Researcher: The target is the head-tail adaptor protein from Hyphomicrobiales, possibly a single domain of it.

Target sequence: MTIGQMQELVVPEQYVAGGDDGYGNPGPGIWTGVEAWARIQPLKGSETVIAARLSGKQPVVIHLRWTPDLSDMTTAWRVRHADSGVIYDIKSVANMDEKREFLELLAERIT

Starting nanobody, numbered sequentially: QVQLVESGGRLVQTGGSLRLSCAASGDTFTIELIGWFRQAPGKEREFVAAIDWNDGTTYYADSVAGRFTISRDNAKNTVALQMNSLKPEDTAIYYCAAEAQLARHRYENYWGQGTQVTVSS

The two are predicted to dock like this:
Amino acid sequence: MTIGQMQELVVPEQYVAGGDDGYGNPGPGIWTGVEAWARIQPLKGSETVIAARLSGKQPVVIHLRWTPDLSDMTTAWRVRHADSGVIYDIKSVANMDEKREFLELLAERIT
Amino acid sequence: QVQLVESGGRLVQTGGSLRLSCAASGDTFTIELIGWFRQAPGKEREFVAAIDWNDGTTYYADSVAGRFTISRDNAKNTVALQMNSLKPEDTAIYYCAAEAQLARHRYENYWGQGTQVTVSS
Repeated sequence: MTIGQMQELVVPEQYVAGGDDGYGNPGPGIWTGVEAWARIQPLKGSETVIAARLSGKQPVVIHLRWTPDLSDMTTAWRVRHADSGVIYDIKSVANMDEKREFLELLAERIT
Repeated sequence: QVQLVESGGRLVQTGGSLRLSCAASGDTFTIELIGWFRQAPGKEREFVAAIDWNDGTTYYADSVAGRFTISRDNAKNTVALQMNSLKPEDTAIYYCAAEAQLARHRYENYWGQGTQVTVSS
């Protein structure tokens, strides 16, 4: 992990199907998760990534502290930025150096 | 807000050279990345070149590598595209584009109106 501070409050969320609407009827699924501190940076690298950034696609790298609650994170999850409501679609999940200290997500803004 | 204005497009002969300029104005301190796209009639817009506003790292599409050079003007908020060894296939409208960071989690993209480059045989 680089030196940056994790100053963005986010919610890594998992979709839970079949949530109840409070009247005994099955409702649509809901996104649920717990708050976490993160660092969000624009993705850097190849000309392909740079072209995507300039064209208005917002690929980012999101760094989170590893916790057992996040050990099962997959690309089916999403990340919501708490203050702004921005939603990021997770494209890949990596456990940096397999040390269970940090997770690195490649993600793209969808809202 | 950032505003981008391209200039320098014109008719040139095959093998010739041309320098395009993009002037950025407004909240230019927010720019992270700036560069060029081009679009020929009937084709999709394609990436040409970009420069990282902060560290100066440059990026080029394979089709222009070695012929085009992107640079920042020392005086300020302009970016230049030096185009050498021009070919008819370089004929296109060239657009300046920028990515700006407005907050830690907020990025916006800006485009100029384009400048026409025509390379005659």

The structures and binding effects here may be plausible, but all are computed, not measured.

What does Y59→M do in the nanobody's CDR2?

Modeller: It is predicted to be tolerated, with no gain, so the start remains the incumbent. Tyrosine rests on the target's helix residue I50. Flexible methionine keeps that contact and reaches S46 and E47, suggesting the ring is dispensable.

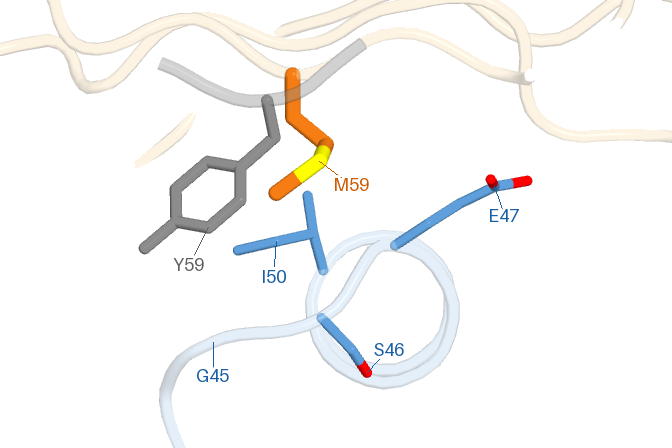
Y59→M near target S46, E47 and I50, with the old side chain gray, the new orange and the target blue. Dashes in these pictures mark polar contacts in a single prediction; the text counts only contacts that most of the models share.

Researcher: And E32→D, in CDR1?

Modeller: The ranking is essentially unchanged. Glutamate only grazes the target's R53, whereas the shorter aspartate forms a salt bridge with it, to no evident benefit.

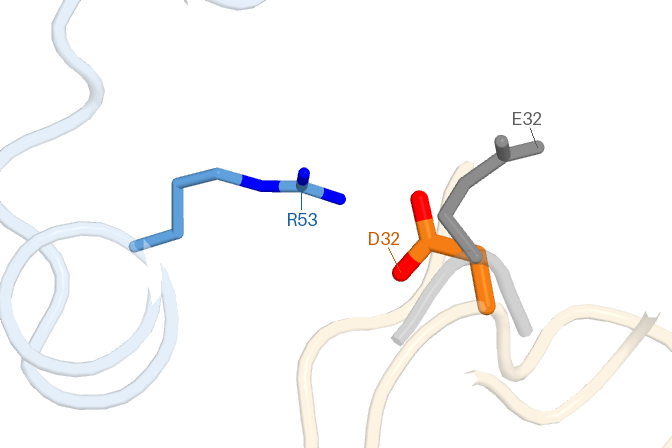
E32→D beside target R53.

Researcher: What about E99→S in CDR3?

Modeller: It ranks level with the incumbent. Glutamate lies against target R53 in a salt bridge, while serine touches L54 instead. The binder's E32 now pairs with R53, which may compensate.

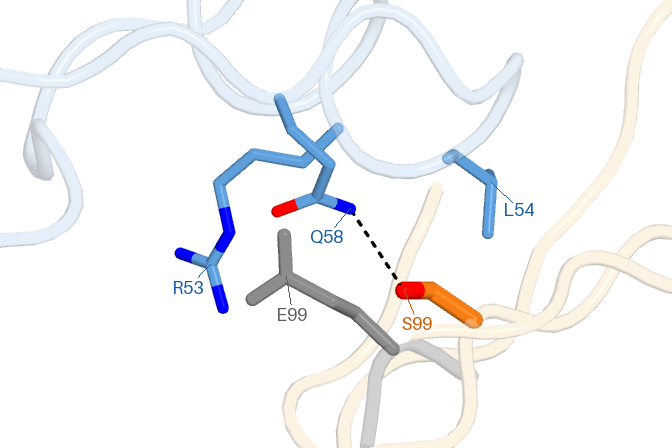
E99→S with target R53, L54 and Q58.

Researcher: How does L33→M fare in CDR1?

Modeller: Neither better nor worse, so leucine stays. It sits against target I50, R53 and L54. Methionine loses R53 but still covers the hydrophobic pair, which may be what matters.

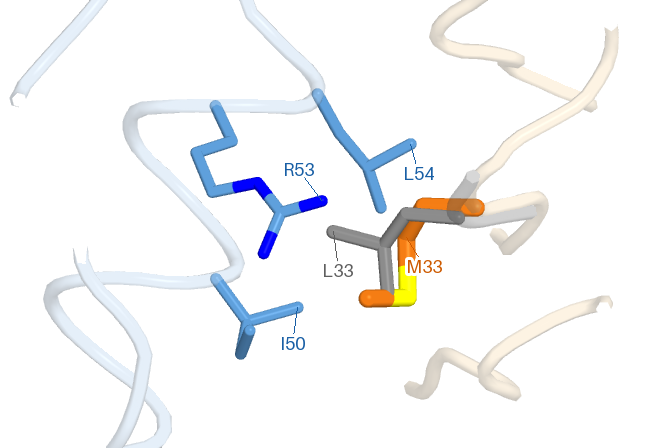
L33→M against target I50, R53 and L54.

Researcher: What happens with E99→Q?

Modeller: This design is superior by the score and becomes the incumbent. The salt bridge to target R53 gives way to hydrogen bonds with its side chain and backbone. An amide can donate as well as accept, so it plausibly suits this helix end better than a carboxylate.

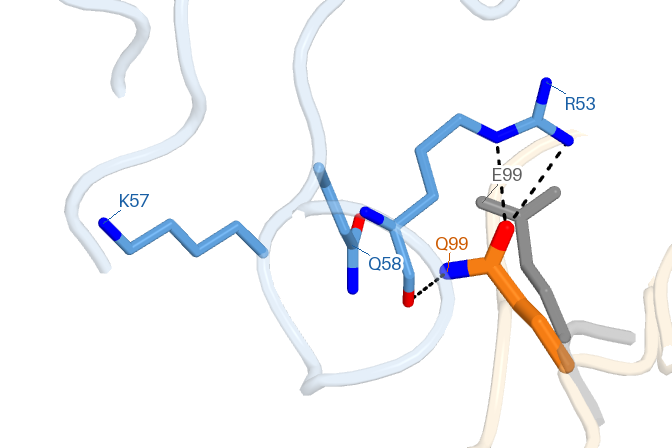
E99→Q with target R53, K57 and Q58.

Researcher: Take G35→S in CDR1 together with Y107→G in CDR3.

Modeller: The pair ranks far worse, and no reliable complex emerges. G35 lies close to target L54, and Y107 rests on P42. Serine might crowd the interface, while glycine removes the ring and loosens the loop. Either could be responsible.

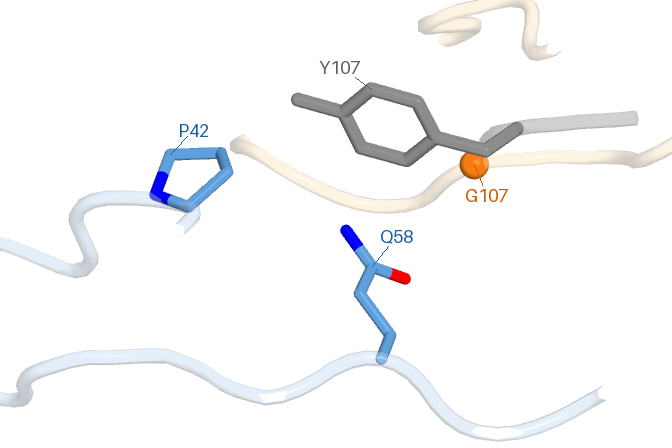
Y107→G near target P42 and Q58.

Researcher: What of R104→I in CDR3?

Modeller: It is predicted to be tolerated, but isn't kept. Arginine hydrogen-bonds to target Q7 and forms a salt bridge with E8. Isoleucine merely leans on E8, and the binder's H105 shifts from E8 toward S84. Arginine's polar contacts seem expendable.

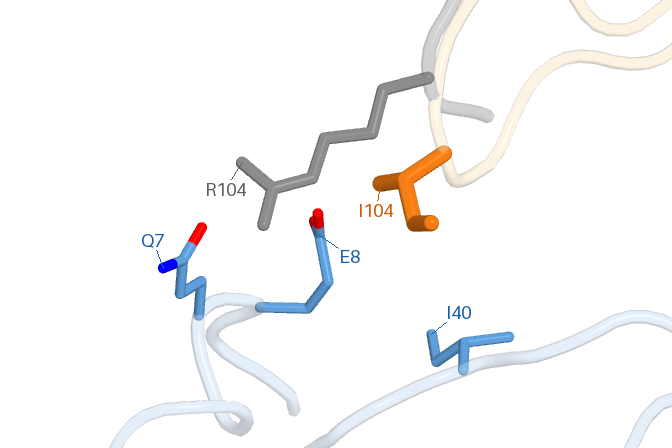
R104→I with target Q7, E8 and I40.

Researcher: Suppose L33→K comes with Y59→D.

Modeller: That is predicted to be severely damaging, leaving no trustworthy pose. Both original residues cover target I50. Lysine would bring positive charge near the target's R53, and aspartate negative charge near its E47. Repulsion and lost hydrophobic cover are plausible causes, though the mutations can't be separated.

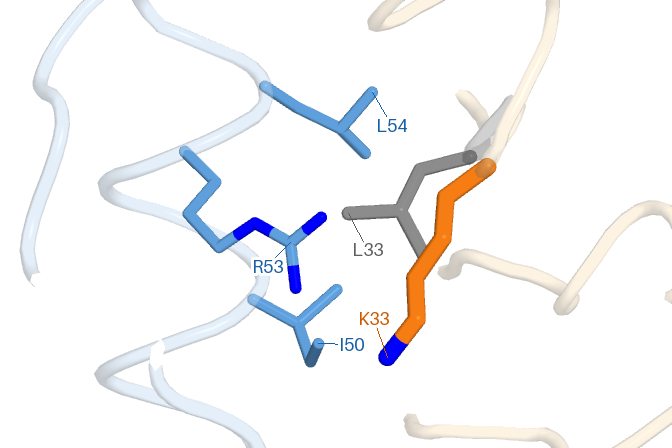
L33→K laid onto the incumbent's pose, with target I50, R53 and L54.

Researcher: How about I34→S in CDR1 plus H105→R in CDR3?

Modeller: The design ranks lower. Histidine hydrogen-bonds to target E8 and touches I40 and H81. Arginine gains a salt bridge to E8 and a backbone hydrogen bond with target R109, but leaves I40. Position 34 hardly meets the target either way, so serine may instead weaken the nanobody's core.

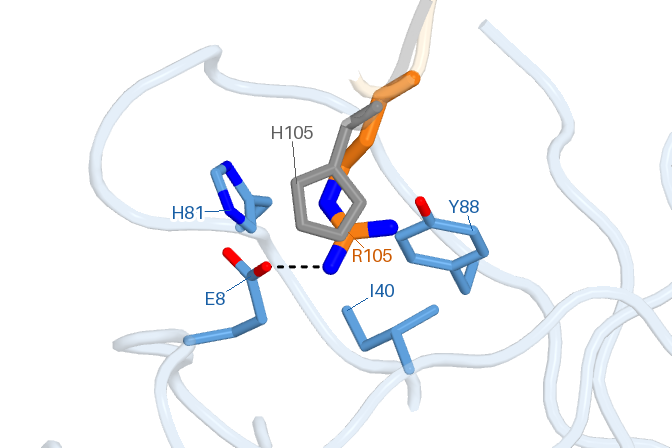
H105→R among target E8, I40, H81 and Y88.

Researcher: And I34→Y with Y59→L?

Modeller: Inferior by the score. Position 34 still only brushes target L54. Leucine keeps target E47 and I50 but loses S46, and the binder's F37 slips off S55. Since methionine is tolerated at 59, I suspect the bulky replacement at 34, without proof.

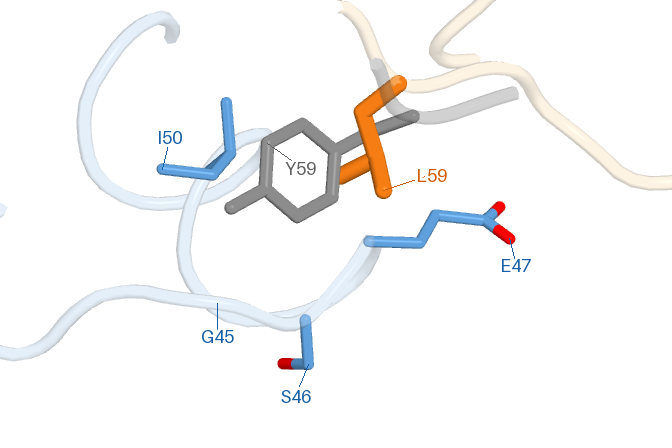
Y59→L near target S46, E47 and I50.

Researcher: What comes of A97→H and H105→Y, both in CDR3?

Modeller: They rank much lower, with no dependable binding arrangement. Both enlarge a side chain, one beside target L54 and the other against E8, I40 and H81. Crowding at either site could explain it.

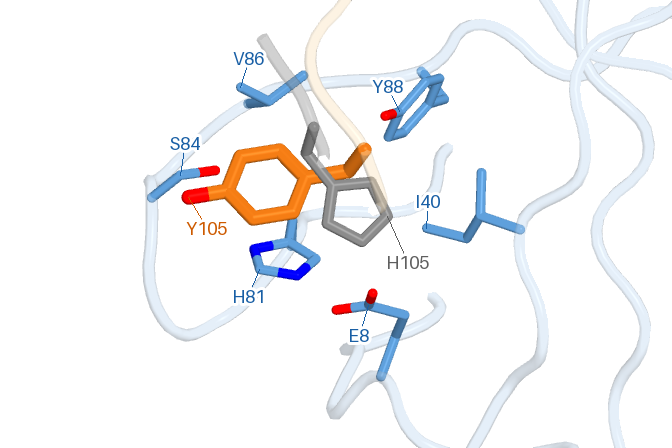
H105→Y with target E8, I40, H81 and V86.

Researcher: Consider L33→F alongside Y107→N.

Modeller: This combination ranks worse. Phenylalanine retains leucine's target partners and adds K44. Asparagine makes a backbone hydrogen bond with target Q58 but gives up P42. Losing the ring against that proline may be the cost, though phenylalanine could also fit poorly.

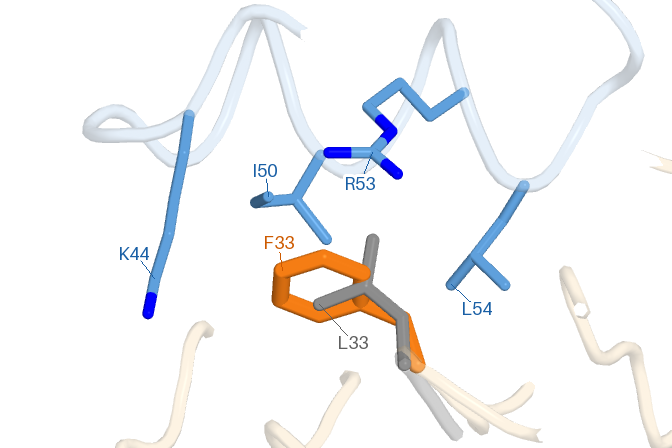
L33→F against target K44, I50, R53 and L54.

Researcher: What does Q99→A do?

Modeller: It is predicted to be damaging. Alanine touches target L54 but cannot replace glutamine's hydrogen bonds to R53, and the binder's F37 and Y59 also lose contacts. As a lone mutation, it supports the value of the amide.

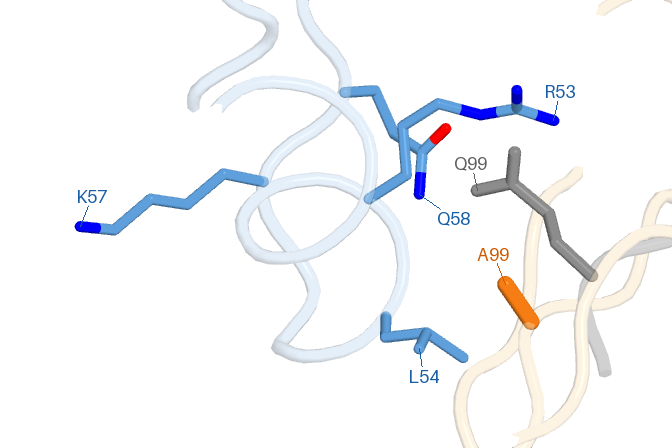
Q99→A with target R53, L54 and K57.

Researcher: And R104→S with R106→N in CDR3?

Modeller: Together they are predicted to be advantageous, giving a new incumbent. Serine hydrogen-bonds to target E8 in place of arginine's salt bridge. R106 has no stable partner, while asparagine just reaches target R109. The binder's H105 moves from E8 toward S84, and Y107 gains a backbone hydrogen bond with Q58. Less positive charge near the target's R109 might help, but neither mutation can claim the credit alone.

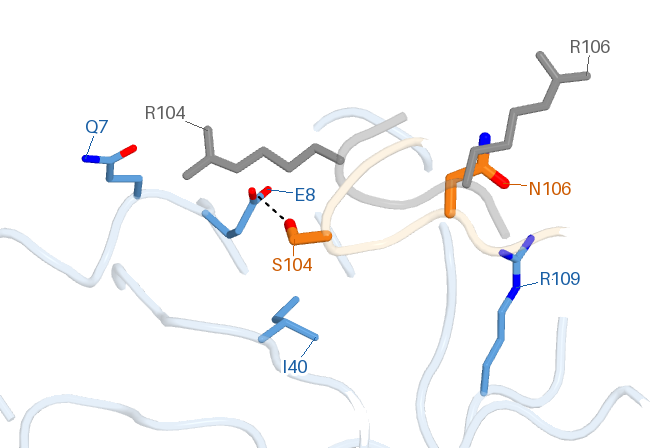
R104→S and R106→N with target Q7, E8 and R109.

Researcher: How does A50→F fare in CDR2?

Modeller: It ranks far lower, and the complex can't be placed with confidence. The binder's alanine lies just at the edge of target I50 and L54, probably with no room for a ring.

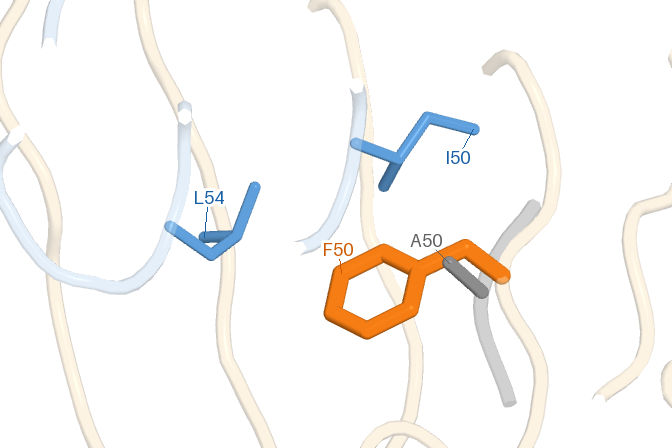
A50→F facing target I50 and L54.

Researcher: And A50→V?

Modeller: That design is inferior by the score. Valine makes fuller contact with target I50 and L54, but the binder's L33 loses L54, even as A97 gains it and W111 reaches S55. Modest bulk appears enough to disturb the fit.

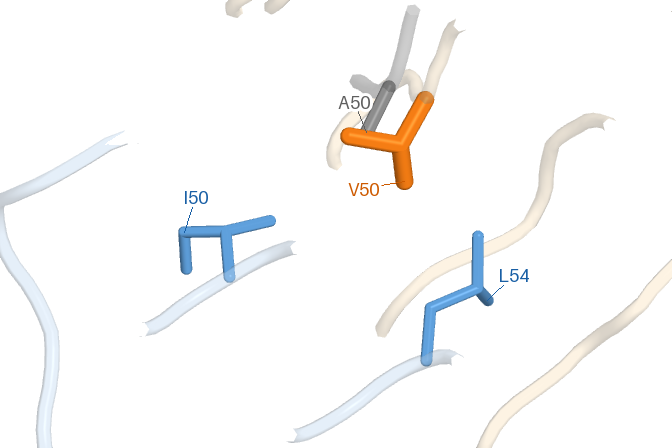
A50→V facing target I50 and L54.

Researcher: What about Q99→S with H105→S?

Modeller: It ranks much worse. S99 loses glutamine's hydrogen bonds to target R53 and the K57 backbone. S105 still hydrogen-bonds to target H81, but leaves S84 and swaps a backbone bond with R109 for one with Y88. Shrinking both residues may weaken separate anchors at once.

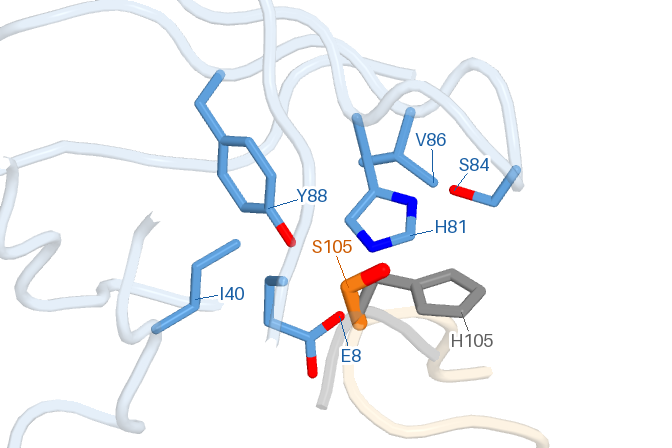
H105→S among target H81, S84 and Y88.

Researcher: What does A98→G change in CDR3?

Modeller: The ranking holds steady, and alanine stays. Either residue only skims target L54, so the methyl group seems to contribute little.

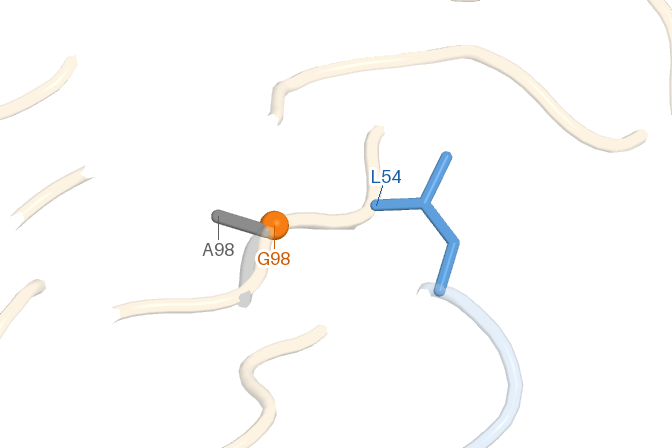
A98→G near target L54.

Researcher: And H105→I?

Modeller: It ranks higher and takes over as the incumbent. Histidine hydrogen-bonds to target H81, touches S84 and makes a backbone bond with R109. Isoleucine gives those bonds up and nestles against E8, I40, H81 and V86. A branched hydrophobic side chain apparently suits these strands better, especially with I40 and V86 in reach.

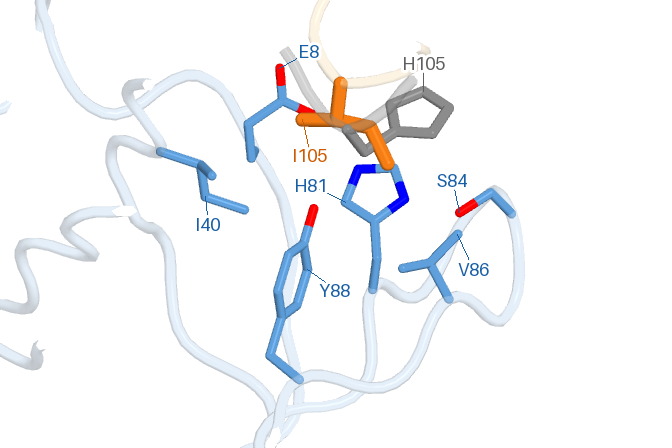
H105→I among target E8, I40, H81 and V86.

Researcher: Which design is best overall?

Modeller: That one, carrying E99→Q, R104→S, R106→N and H105→I. It ranks far better than the start, with moderate confidence in the predicted interface.

Final sequence: QVQLVESGGRLVQTGGSLRLSCAASGDTFTIELIGWFRQAPGKEREFVAAIDWNDGTTYYADSVAGRFTISRDNAKNTVALQMNSLKPEDTAIYYCAAQAQLASINYENYWGQGTQVTVSS

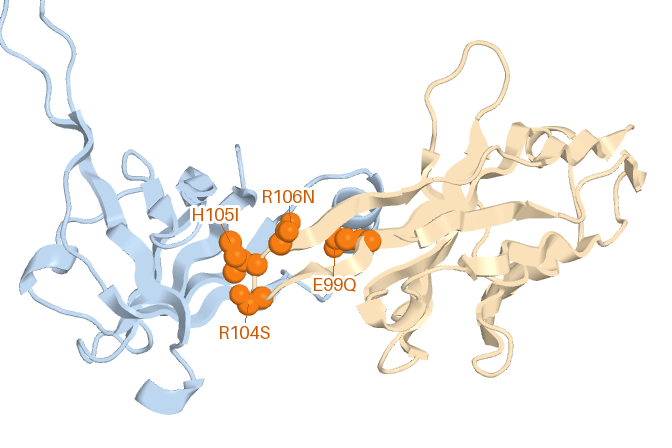
The final complex, with the target pale blue, the binder pale orange and the mutated side chains as orange spheres.

Researcher: So what does this target want from a binder?

Modeller: The predictions favor hydrophobic cover for the target helix bearing I50, A51 and L54, supplied by the binder's L33, F37, F47 and Y59. Methionine also serves at 33 or 59, while binder position 50 does best kept small. At the helix end, they favor glutamine at 99 to hydrogen-bond with target R53 and K57, with the binder's N109 bonding to the R53 and L54 backbone.

On the target's strands, they favor isoleucine at 105 against I40 and V86. Serine at 104, by target E8, and asparagine at 106 are favored as a pair. Tyrosine at 107, over target P42, looks worth keeping.

They argue against bulk at binder position 50 and alanine at 99. Less certainly, because these mutations come in pairs, they discourage charges at 33 and 59, larger residues at 35 and 97, and replacing I34. A new salt bridge is no assurance of stronger predicted binding here.